We began with an antibody Fv set against a bacterial addiction module toxin of the HicA family. The structures and effects that follow came from a structural model, so they are plausible predictions that nobody has verified.

The target sequence: MGRKLRGISGQEAIEAFKKFGYSQRKGKGSHVNLVKPGSNRLTIPLHTELSVGLLANEIKKAGLTVEEFQELLGR

The starting design: VH: QVQLVQSGAEVKKPGSSVKVSCKASGYKFRFYYVNWVRQAPGQGLEWMGRIDARRGKTDYNGKFKGRVTITADKSTSTAYMELSSLRSEDTAVYYCARESPVVQGFDYWGQGTLVTVSS VL: DIVMTQTPLSLPVTPGEPASISCRSSKSLVYEETPSYLYWYLQKPGQSPQLLIYQASNRASGVPDRFSGSGSGTDFTLKISRVEAEDVGVYYCAQTLELPYTFGGGTKVEIK

Computed backbone of the complex, before any changes:
């Protein structure tokens, strides 16, 4: 379990992925799609705290390590 | 300040190989692609390939048919491009360039390395 | 491969006058309603290329506001509202939507 991923909101995650070149698109319901040419589409729910497992999977789809993602967050 | 500093000019014989280095400073090397672009005398720009500095994943222009190898050393923040089986047509200035993940253009370029291939 | 076609190949200019360079791509450079992945570079004599415009219309840091980019999809234009002597060099458009990345053939701007 990635304790380093606790307490991260959907909006914070979206902003971190944008620093890695993703663009935001409207998804279904409270979800946001993030798109980047040549990369897997990400889907981020706009929750006040993301599931650690969900966020870890999206980080992996982006080709980042958890440490690299945290660097993008600015923590 | 972002800086890309390349190795010096080289004179090579046909059939040999050349390896050009590109030392990066002033940014988090692993978050950016390094691209290699060449320019033959009096000609335009030609993309050769790139490397994802954090994963080592490479993408190549198929025009070079496996003659180009791009590597990176994260501990020294240095990318390398090796071109094998050199021909006189490979005489060119070789540039490295940083690809920003956000801009997705080449926002900083090295000074260029002239490689002359002659018998 | 996406073919990038620039016109004109050569553009003699008078200082103080406007200049315009055209770039056409063989395929739309828009990805899922993103800005176009079209870039303009200037290579001044004896120098490395430098980024002028990214994503069709955004000026790179330090680029004077006399440079502007426009267009979307397949047809793009770089304009210089008032050419200065320091603007001479070869201008290249380029795309980064798909690999391999490709450049236009260049437009040489020189003082007449």
């Amino acid at each position: 379990m990635g304790r380093k991923l606790r307490g991260i909101s959907g909006q914070e995650a979206i902003e971190a992925f944008k620093k890695f070149g993703y663009s935001q698109r409207k998804g279904k319901g409270s979800h946001v799609n993030l798109v980047k040419p040549g990369s897997n589409r990400l889907t981020i729910p706009l929750h006040t705290e993301l599931s650690v497992g969900l966020l870890a999977n999206e980080i992996k789809k982006a080709g980042l390590t958890v440490e690299e993602f945290q660097e993008l967050l600015g923590r | 300040q972002v800086q890309l500093v390349q190795s010096g000019a080289e004179v090579k014989k046909p059939g040999s190989s050349v390896k050009v280095s590109c030392k990066a400073s002033g940014y988090k090397f692993r978050f950016y692609y390094v691209n290699w672009v060449r320019q033959a005398p009096g000609q335009g720009l030609e993309w050769m390939g790139r490397i994802d500095a954090r994963r080592g994943k490479t993408d190549y222009n198929g025009k070079f048919k496996g003659r180009v190898t791009i590597t990176a050393d994260k501990s020294t923040s240095t990318a390398y491009m090796e071109l094998s089986s050199l021909r006189s047509e490979d005489t060119a200035v070789y540039y490295c360039a940083r690809e920003s993940p956000v801009v997705q253009g080449f926002d900083y370029w090295g000074q260029g390395t002239l490689v002359t291939v002659s018998s | 491969d996406i073919v990038m076609t620039q016109t004109p190949l050569s553009l003699p200019v008078t200082p103080g006058e406007p200049a315009s360079i055209s770039c056409r791509s063989s395929k739309s450079l828009v990805y899922e309603e993103t800005p176009s992945y079209l870039y303009w570079y200037l290579q001044k004599p004896g120098q490395s290329p430098q980024l002028l415009i990214y994503q069709a219309s955004n000026r790179a840091s330090g680029v004077p506001d006399r440079f502007s980019g426009s267009g979307s999809g397949t047809d793009f234009t770089l304009k210089i509202s008032r050419v200065e002597a320091e603007d001479v060099g070869v201008y290249y458009c380029a795309q980064t939507l798909e690999l391999p990345y490709t450049f236009g053939g260049g437009t040489k701007v020189e003082i007449k």

Residues are numbered sequentially along each chain. The heavy chain sat against the target's helices. Its F31 nestled among target F20, E68, E71 and L72, while its K28 and R30 formed salt bridges with E71. Heavy-chain R54 lay against F20 and E68 and hydrogen-bonded to the G63 backbone, and heavy-chain P101 and V102 rested on F20 and K19.

The light chain met the neighbouring strands and loops through CDR-L1. Its Y31 lay across target V35, K36 and P37, with its Y37 also touching P37. Light-chain E32 paired with target R41, and both E32 and E33 hydrogen-bonded to R25 through backbone atoms.

## Trial 1: light-chain P35F

Within the binder, the light-chain P35F edit increased predicted affinity for the target. The proline in CDR-L1 had made no steady contact, and the phenylalanine only grazed target S23. Next door, however, light-chain T34 settled against target S23 and R25, so the gain may have come partly from how the loop sat. This became the working design.

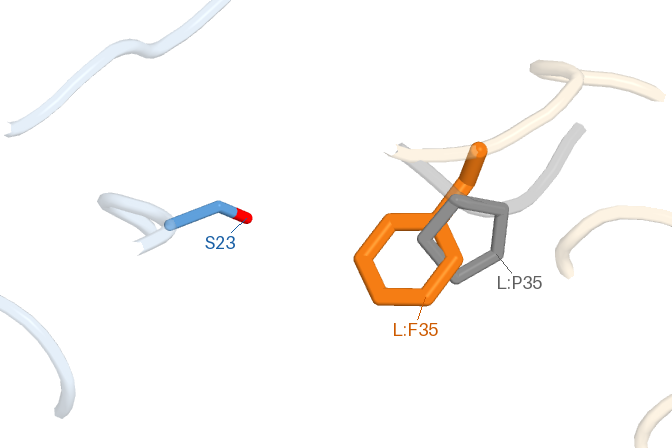
Light-chain P35F beside target S23, with the old side chain gray, the new one orange and target residues blue, as in all the close-ups. Dashes in these pictures mark polar contacts in a single prediction; the text follows the consensus of the predictions, so the two can differ.

## Trial 2: heavy-chain Q104F

Predicted binding deteriorated after heavy-chain Q104F. The glutamine in CDR-H3 had brushed target G21, K36 and P37, but with phenylalanine the model could not place the antibody reliably. Perhaps a bulky ring with no hydrogen-bonding groups was a poor match for the backbone there. We kept the glutamine.

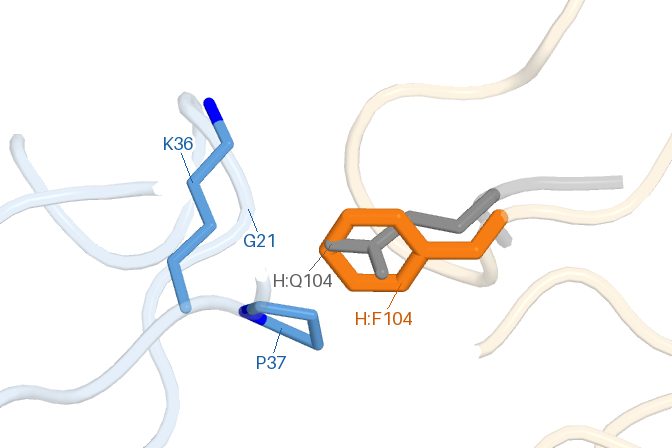
Heavy-chain Q104F with target G21, K36 and P37.

## Trial 3: light-chain Y31Q

The light-chain Y31Q variant fell far short of the working design in predicted binding. Tyrosine had spread its ring over target V35, K36 and P37, and with glutamine no dependable binding arrangement emerged. That largely nonpolar patch probably needed a broad, flat face, which a flexible amide could not supply. The tyrosine stayed.

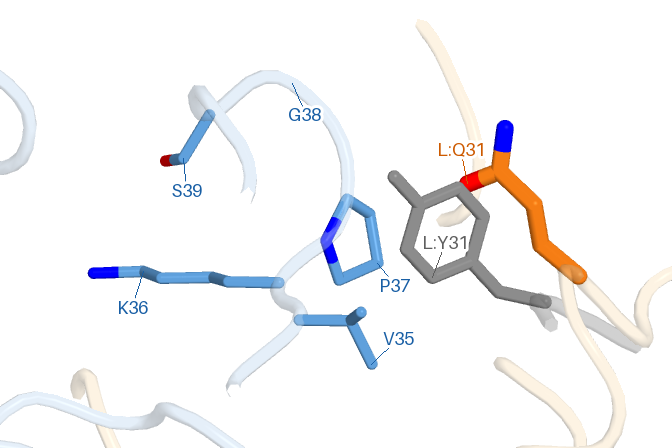
Light-chain Y31Q, laid onto the earlier design's pose, with target V35, K36, P37, G38 and S39.

## Trial 4: heavy-chain P101N/V102R/Q104H

With heavy-chain P101N/V102R/Q104H, the modelled association seemed to improve greatly. In CDR-H3, P101 had simply leaned on target F20, whereas asparagine lay along K19, F20 and G21 and hydrogen-bonded to the K19 backbone. Arginine at 102 traded valine's contact with K19 for a salt bridge to target E15. Histidine at 104 turned a glancing touch into a hydrogen bond with the G21 backbone.

Elsewhere, heavy-chain K28 swapped its salt bridge with target E71 for a bond to that residue's backbone, and light-chain F35 replaced T34 against target S23. The end of a helix often leaves backbone groups free, which may be why polar side chains suited this spot. We could not credit any single edit, and all three were carried forward.

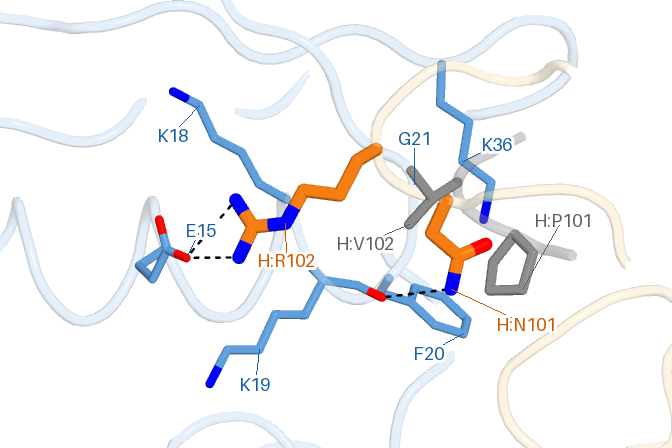
Heavy-chain P101N/V102R with target E15, K18, K19, F20, G21 and K36.

## Trial 5: light-chain E33D

The light-chain E33D edit left predicted affinity essentially unaltered. By now the glutamate formed a salt bridge with target R25. The shorter aspartate kept that bridge and added a backbone-to-backbone hydrogen bond with target K26, to no clear benefit. The working design retained E33.

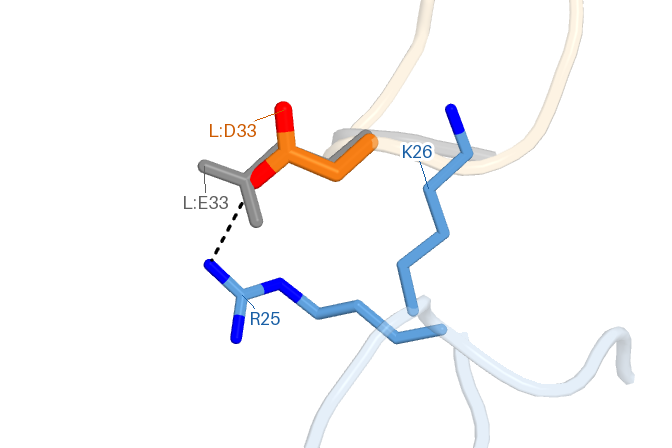
Light-chain E33D with target R25 and K26.

## Trial 6: light-chain F35Y

After light-chain F35Y, computed binding deteriorated sharply. Both rings lay against target S23, and light-chain T34 rejoined them there. Farther off, heavy-chain K28 lost its bond to the target's E71 backbone, and heavy-chain N101 lost its close fit with K19 and G21, though it gained a backbone bond to G21. The added hydroxyl may have shifted the whole fit, but the local contacts did not explain so large a drop. We kept F35.

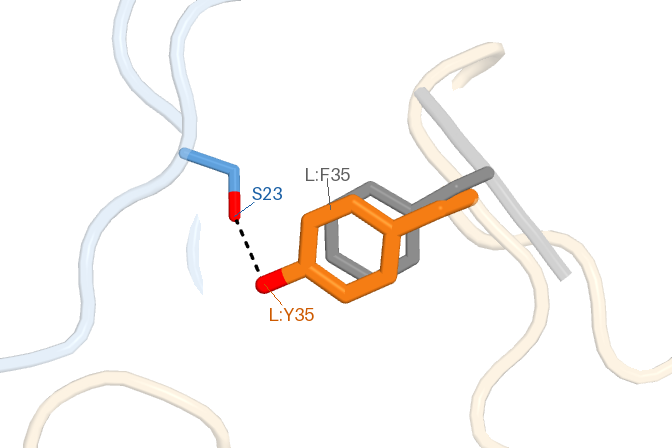
Light-chain F35Y beside target S23.

## Trial 7: light-chain F35G

The light-chain F35G variant was predicted to underperform the working design. Glycine gave up the ring's contact with target S23, and light-chain T34 moving against that serine apparently did not compensate. Glycine may also have loosened the loop. Phenylalanine, which had now outdone proline, tyrosine and glycine, remained.

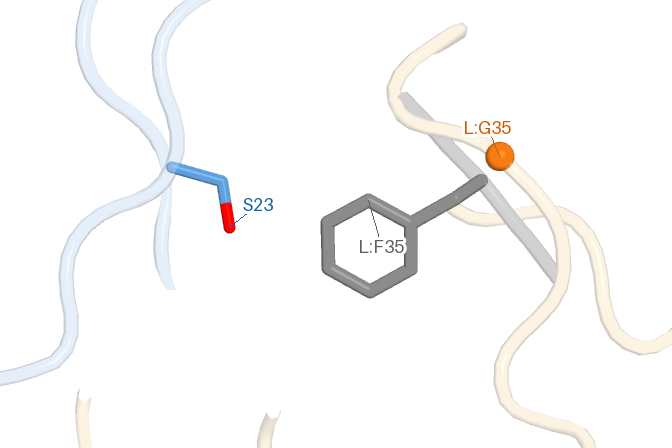
Light-chain F35G beside target S23.

## Trial 8: heavy-chain K28Y/R54Y, light-chain Y31R

With heavy-chain K28Y/R54Y and light-chain Y31R together, the modelled association seemed to deteriorate severely. K28 had bonded to the target's E71 backbone. R54 had touched F20, bonded to the G63 backbone and formed a salt bridge with E68, while Y31 had covered V35 through P37. The variant had no trustworthy placement. It removed positive charges facing an acidic helix and a ring facing a nonpolar patch, and any of these losses could have mattered. None of the edits was kept.

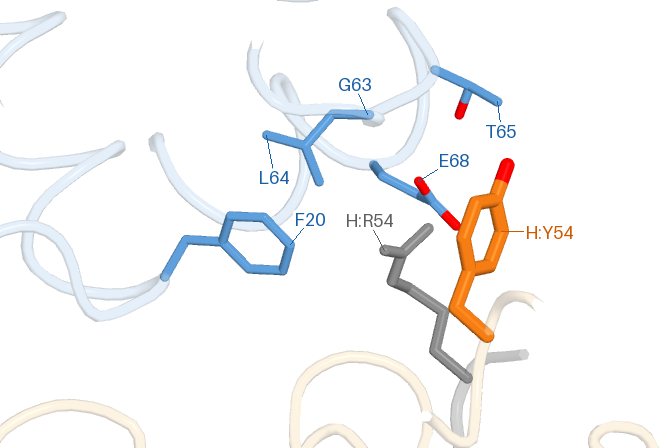
Heavy-chain R54Y with target F20, G63, L64, T65 and E68.

## Trial 9: heavy-chain E99L

The heavy-chain E99L edit raised the binder's predicted affinity. Neither residue, at the base of CDR-H3, made steady contact with the target, so the contacts offered no explanation. Leucine may have supported the loop better than a charged side chain did. It joined the working design.

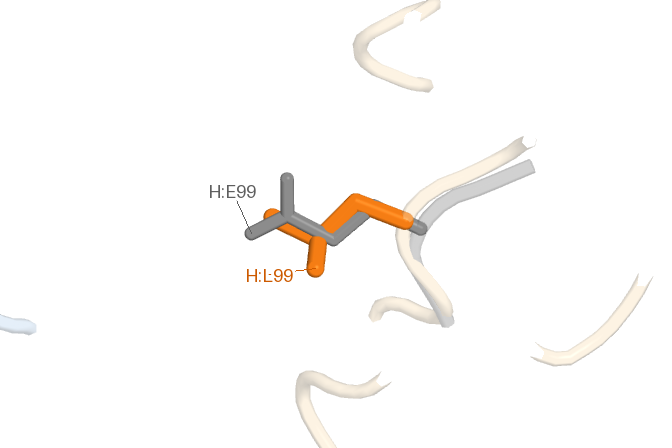
Heavy-chain E99L, with no target residue close enough to be drawn.

## Trial 10: light-chain S36A

Predicted binding remained comparable after light-chain S36A. Although this CDR-L1 position lay between two contacting residues, neither serine nor alanine engaged the target steadily. The hydroxyl appeared dispensable, and we left the serine in place.

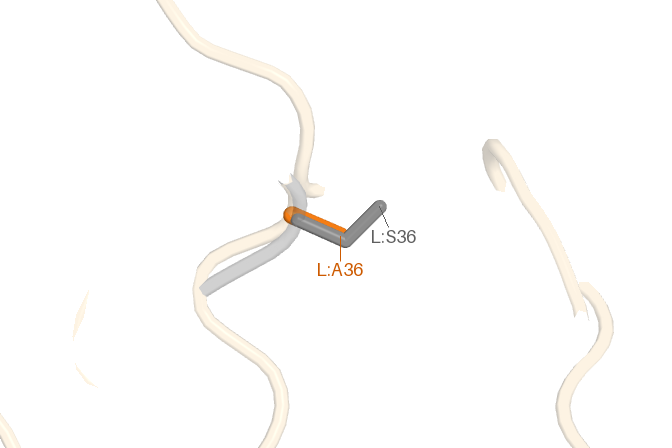
Light-chain S36A, with no target residue close enough to be drawn.

## Trial 11: heavy-chain R102I

The heavy-chain R102I variant paralleled the working design in computed binding. The salt bridge with target E15 disappeared, and isoleucine only skimmed target K18. Exposed salt bridges often contribute little because water competes for both charges, and this one was probably not the main source of the gain in trial 4. Arginine stayed.

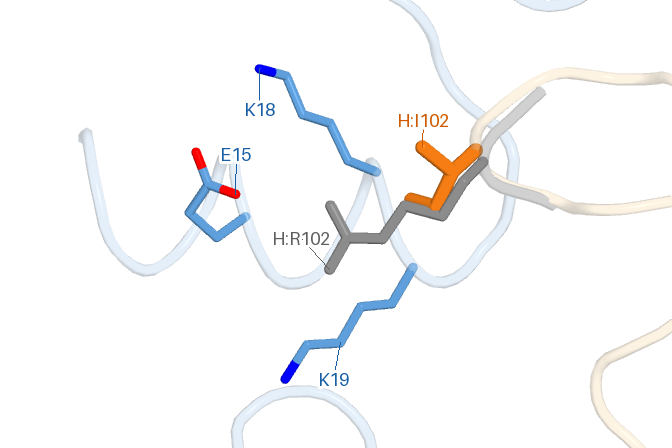
Heavy-chain R102I with target E15, K18 and K19.

## Trial 12: light-chain E33Y

With light-chain E33Y, the modelled association seemed to hold. Tyrosine lay against target R25 in place of the salt bridge, and the backbone-to-backbone bond with target K26, which glutamate by now also made, persisted. An arginine can partner either an acid or an aromatic ring, which may explain the even trade. We retained E33.

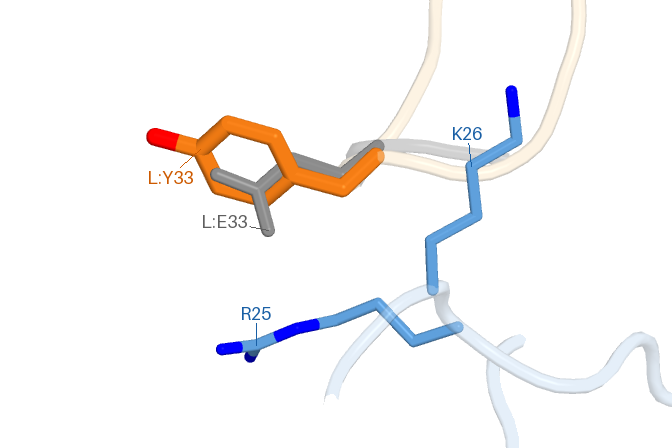
Light-chain E33Y with target R25 and K26.

## Trial 13: light-chain L99P

The light-chain L99P edit increased predicted affinity. This CDR-L3 position had no lasting contact with the target before or after, so the interface did not account for the gain. Proline restricts the backbone and might have steadied the loop. We carried it forward.

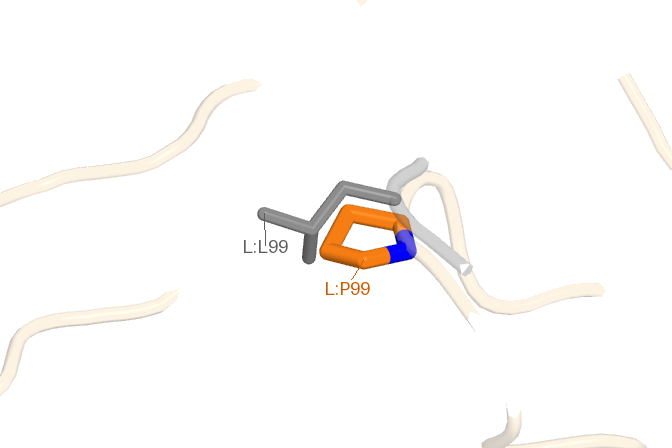
Light-chain L99P, with no target residue close enough to be drawn.

## Trial 14: heavy-chain V103L

Following heavy-chain V103L, computed binding deteriorated. Valine had made no steady contact, while the longer leucine reached target G21. But heavy-chain H104 lost its hydrogen bond to that glycine, and heavy-chain N101 exchanged its snug contact there for a backbone bond. The new contact seemingly came at its neighbours' expense, and valine stayed.

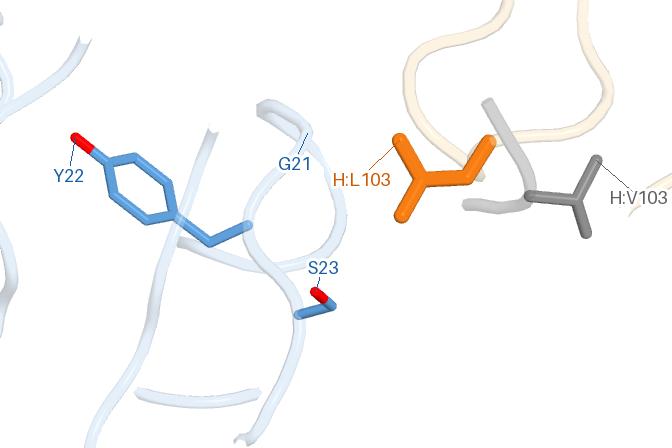
Heavy-chain V103L with target G21, Y22 and S23.

## Trial 15: heavy-chain F31L, light-chain Y31V/E32D

The variant combining heavy-chain F31L with light-chain Y31V/E32D was predicted to bind far less well than the working design. F31 had sat among target F20, E68, E71 and L72, Y31 had covered V35 through P37, and E32 had touched R25 and V35 while pairing with R41. With all three side chains shortened, the model found no convincing way to seat the antibody. Lost surface and reach were likely causes, though we could not separate them. The edits were dropped.

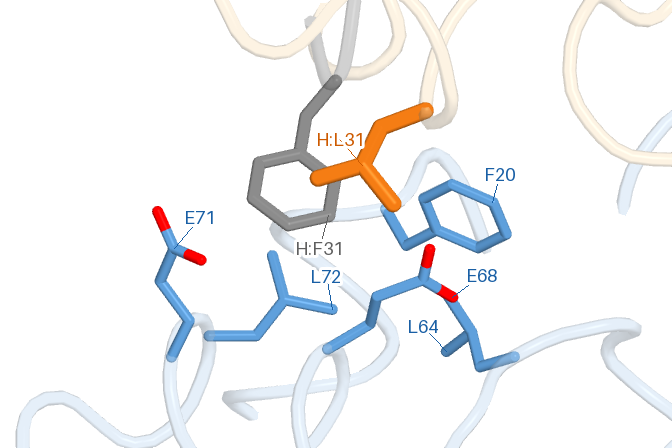
Heavy-chain F31L with target F20, L64, E68, E71 and L72.

## The resulting design

The best design overall carried heavy-chain E99L/P101N/V102R/Q104H and light-chain P35F/L99P. Its predicted binding was far better than at the start, and its interface was modelled with confidence.

Its sequence: VH: QVQLVQSGAEVKKPGSSVKVSCKASGYKFRFYYVNWVRQAPGQGLEWMGRIDARRGKTDYNGKFKGRVTITADKSTSTAYMELSSLRSEDTAVYYCARLSNRVHGFDYWGQGTLVTVSS VL: DIVMTQTPLSLPVTPGEPASISCRSSKSLVYEETFSYLYWYLQKPGQSPQLLIYQASNRASGVPDRFSGSGSGTDFTLKISRVEAEDVGVYYCAQTLEPPYTFGGGTKVEIK

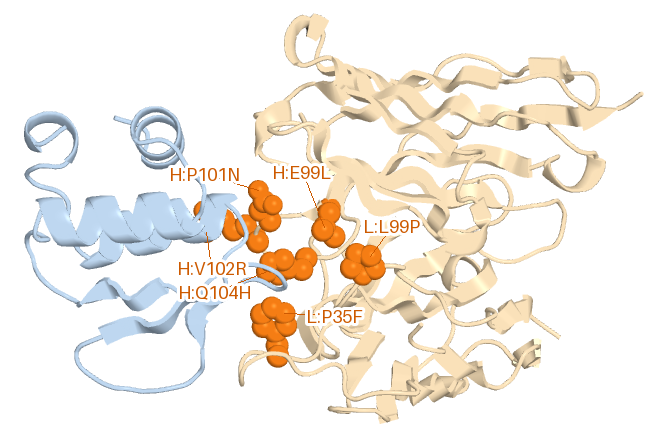
The whole final complex, with the target pale blue, the binder pale orange and the side chains that differ from the start as orange spheres.

So what did this target want? The predictions favored an aromatic ring at light-chain 31 over target V35 through P37, since every variant lacking it fared far worse. They favored phenylalanine at light-chain 35 beside target S23, and polar heavy-chain N101 and H104, tested as a group with R102, bonding to the K19 and G21 backbone.

The favored designs also kept heavy-chain F31 against target F20 and L72, basic heavy-chain K28, R30 and R54 facing E68 and E71, and acidic light-chain E32 facing R41, although none of these was tested alone. Heavy-chain L99 and light-chain P99 helped without steadily touching the target, while heavy-chain 102 and light-chain 33 and 36 tolerated the alternatives tried.

The predictions argued against giving up the contacting rings, putting tyrosine or glycine at light-chain 35, and crowding target G21 with leucine at heavy-chain 103 or phenylalanine at heavy-chain 104.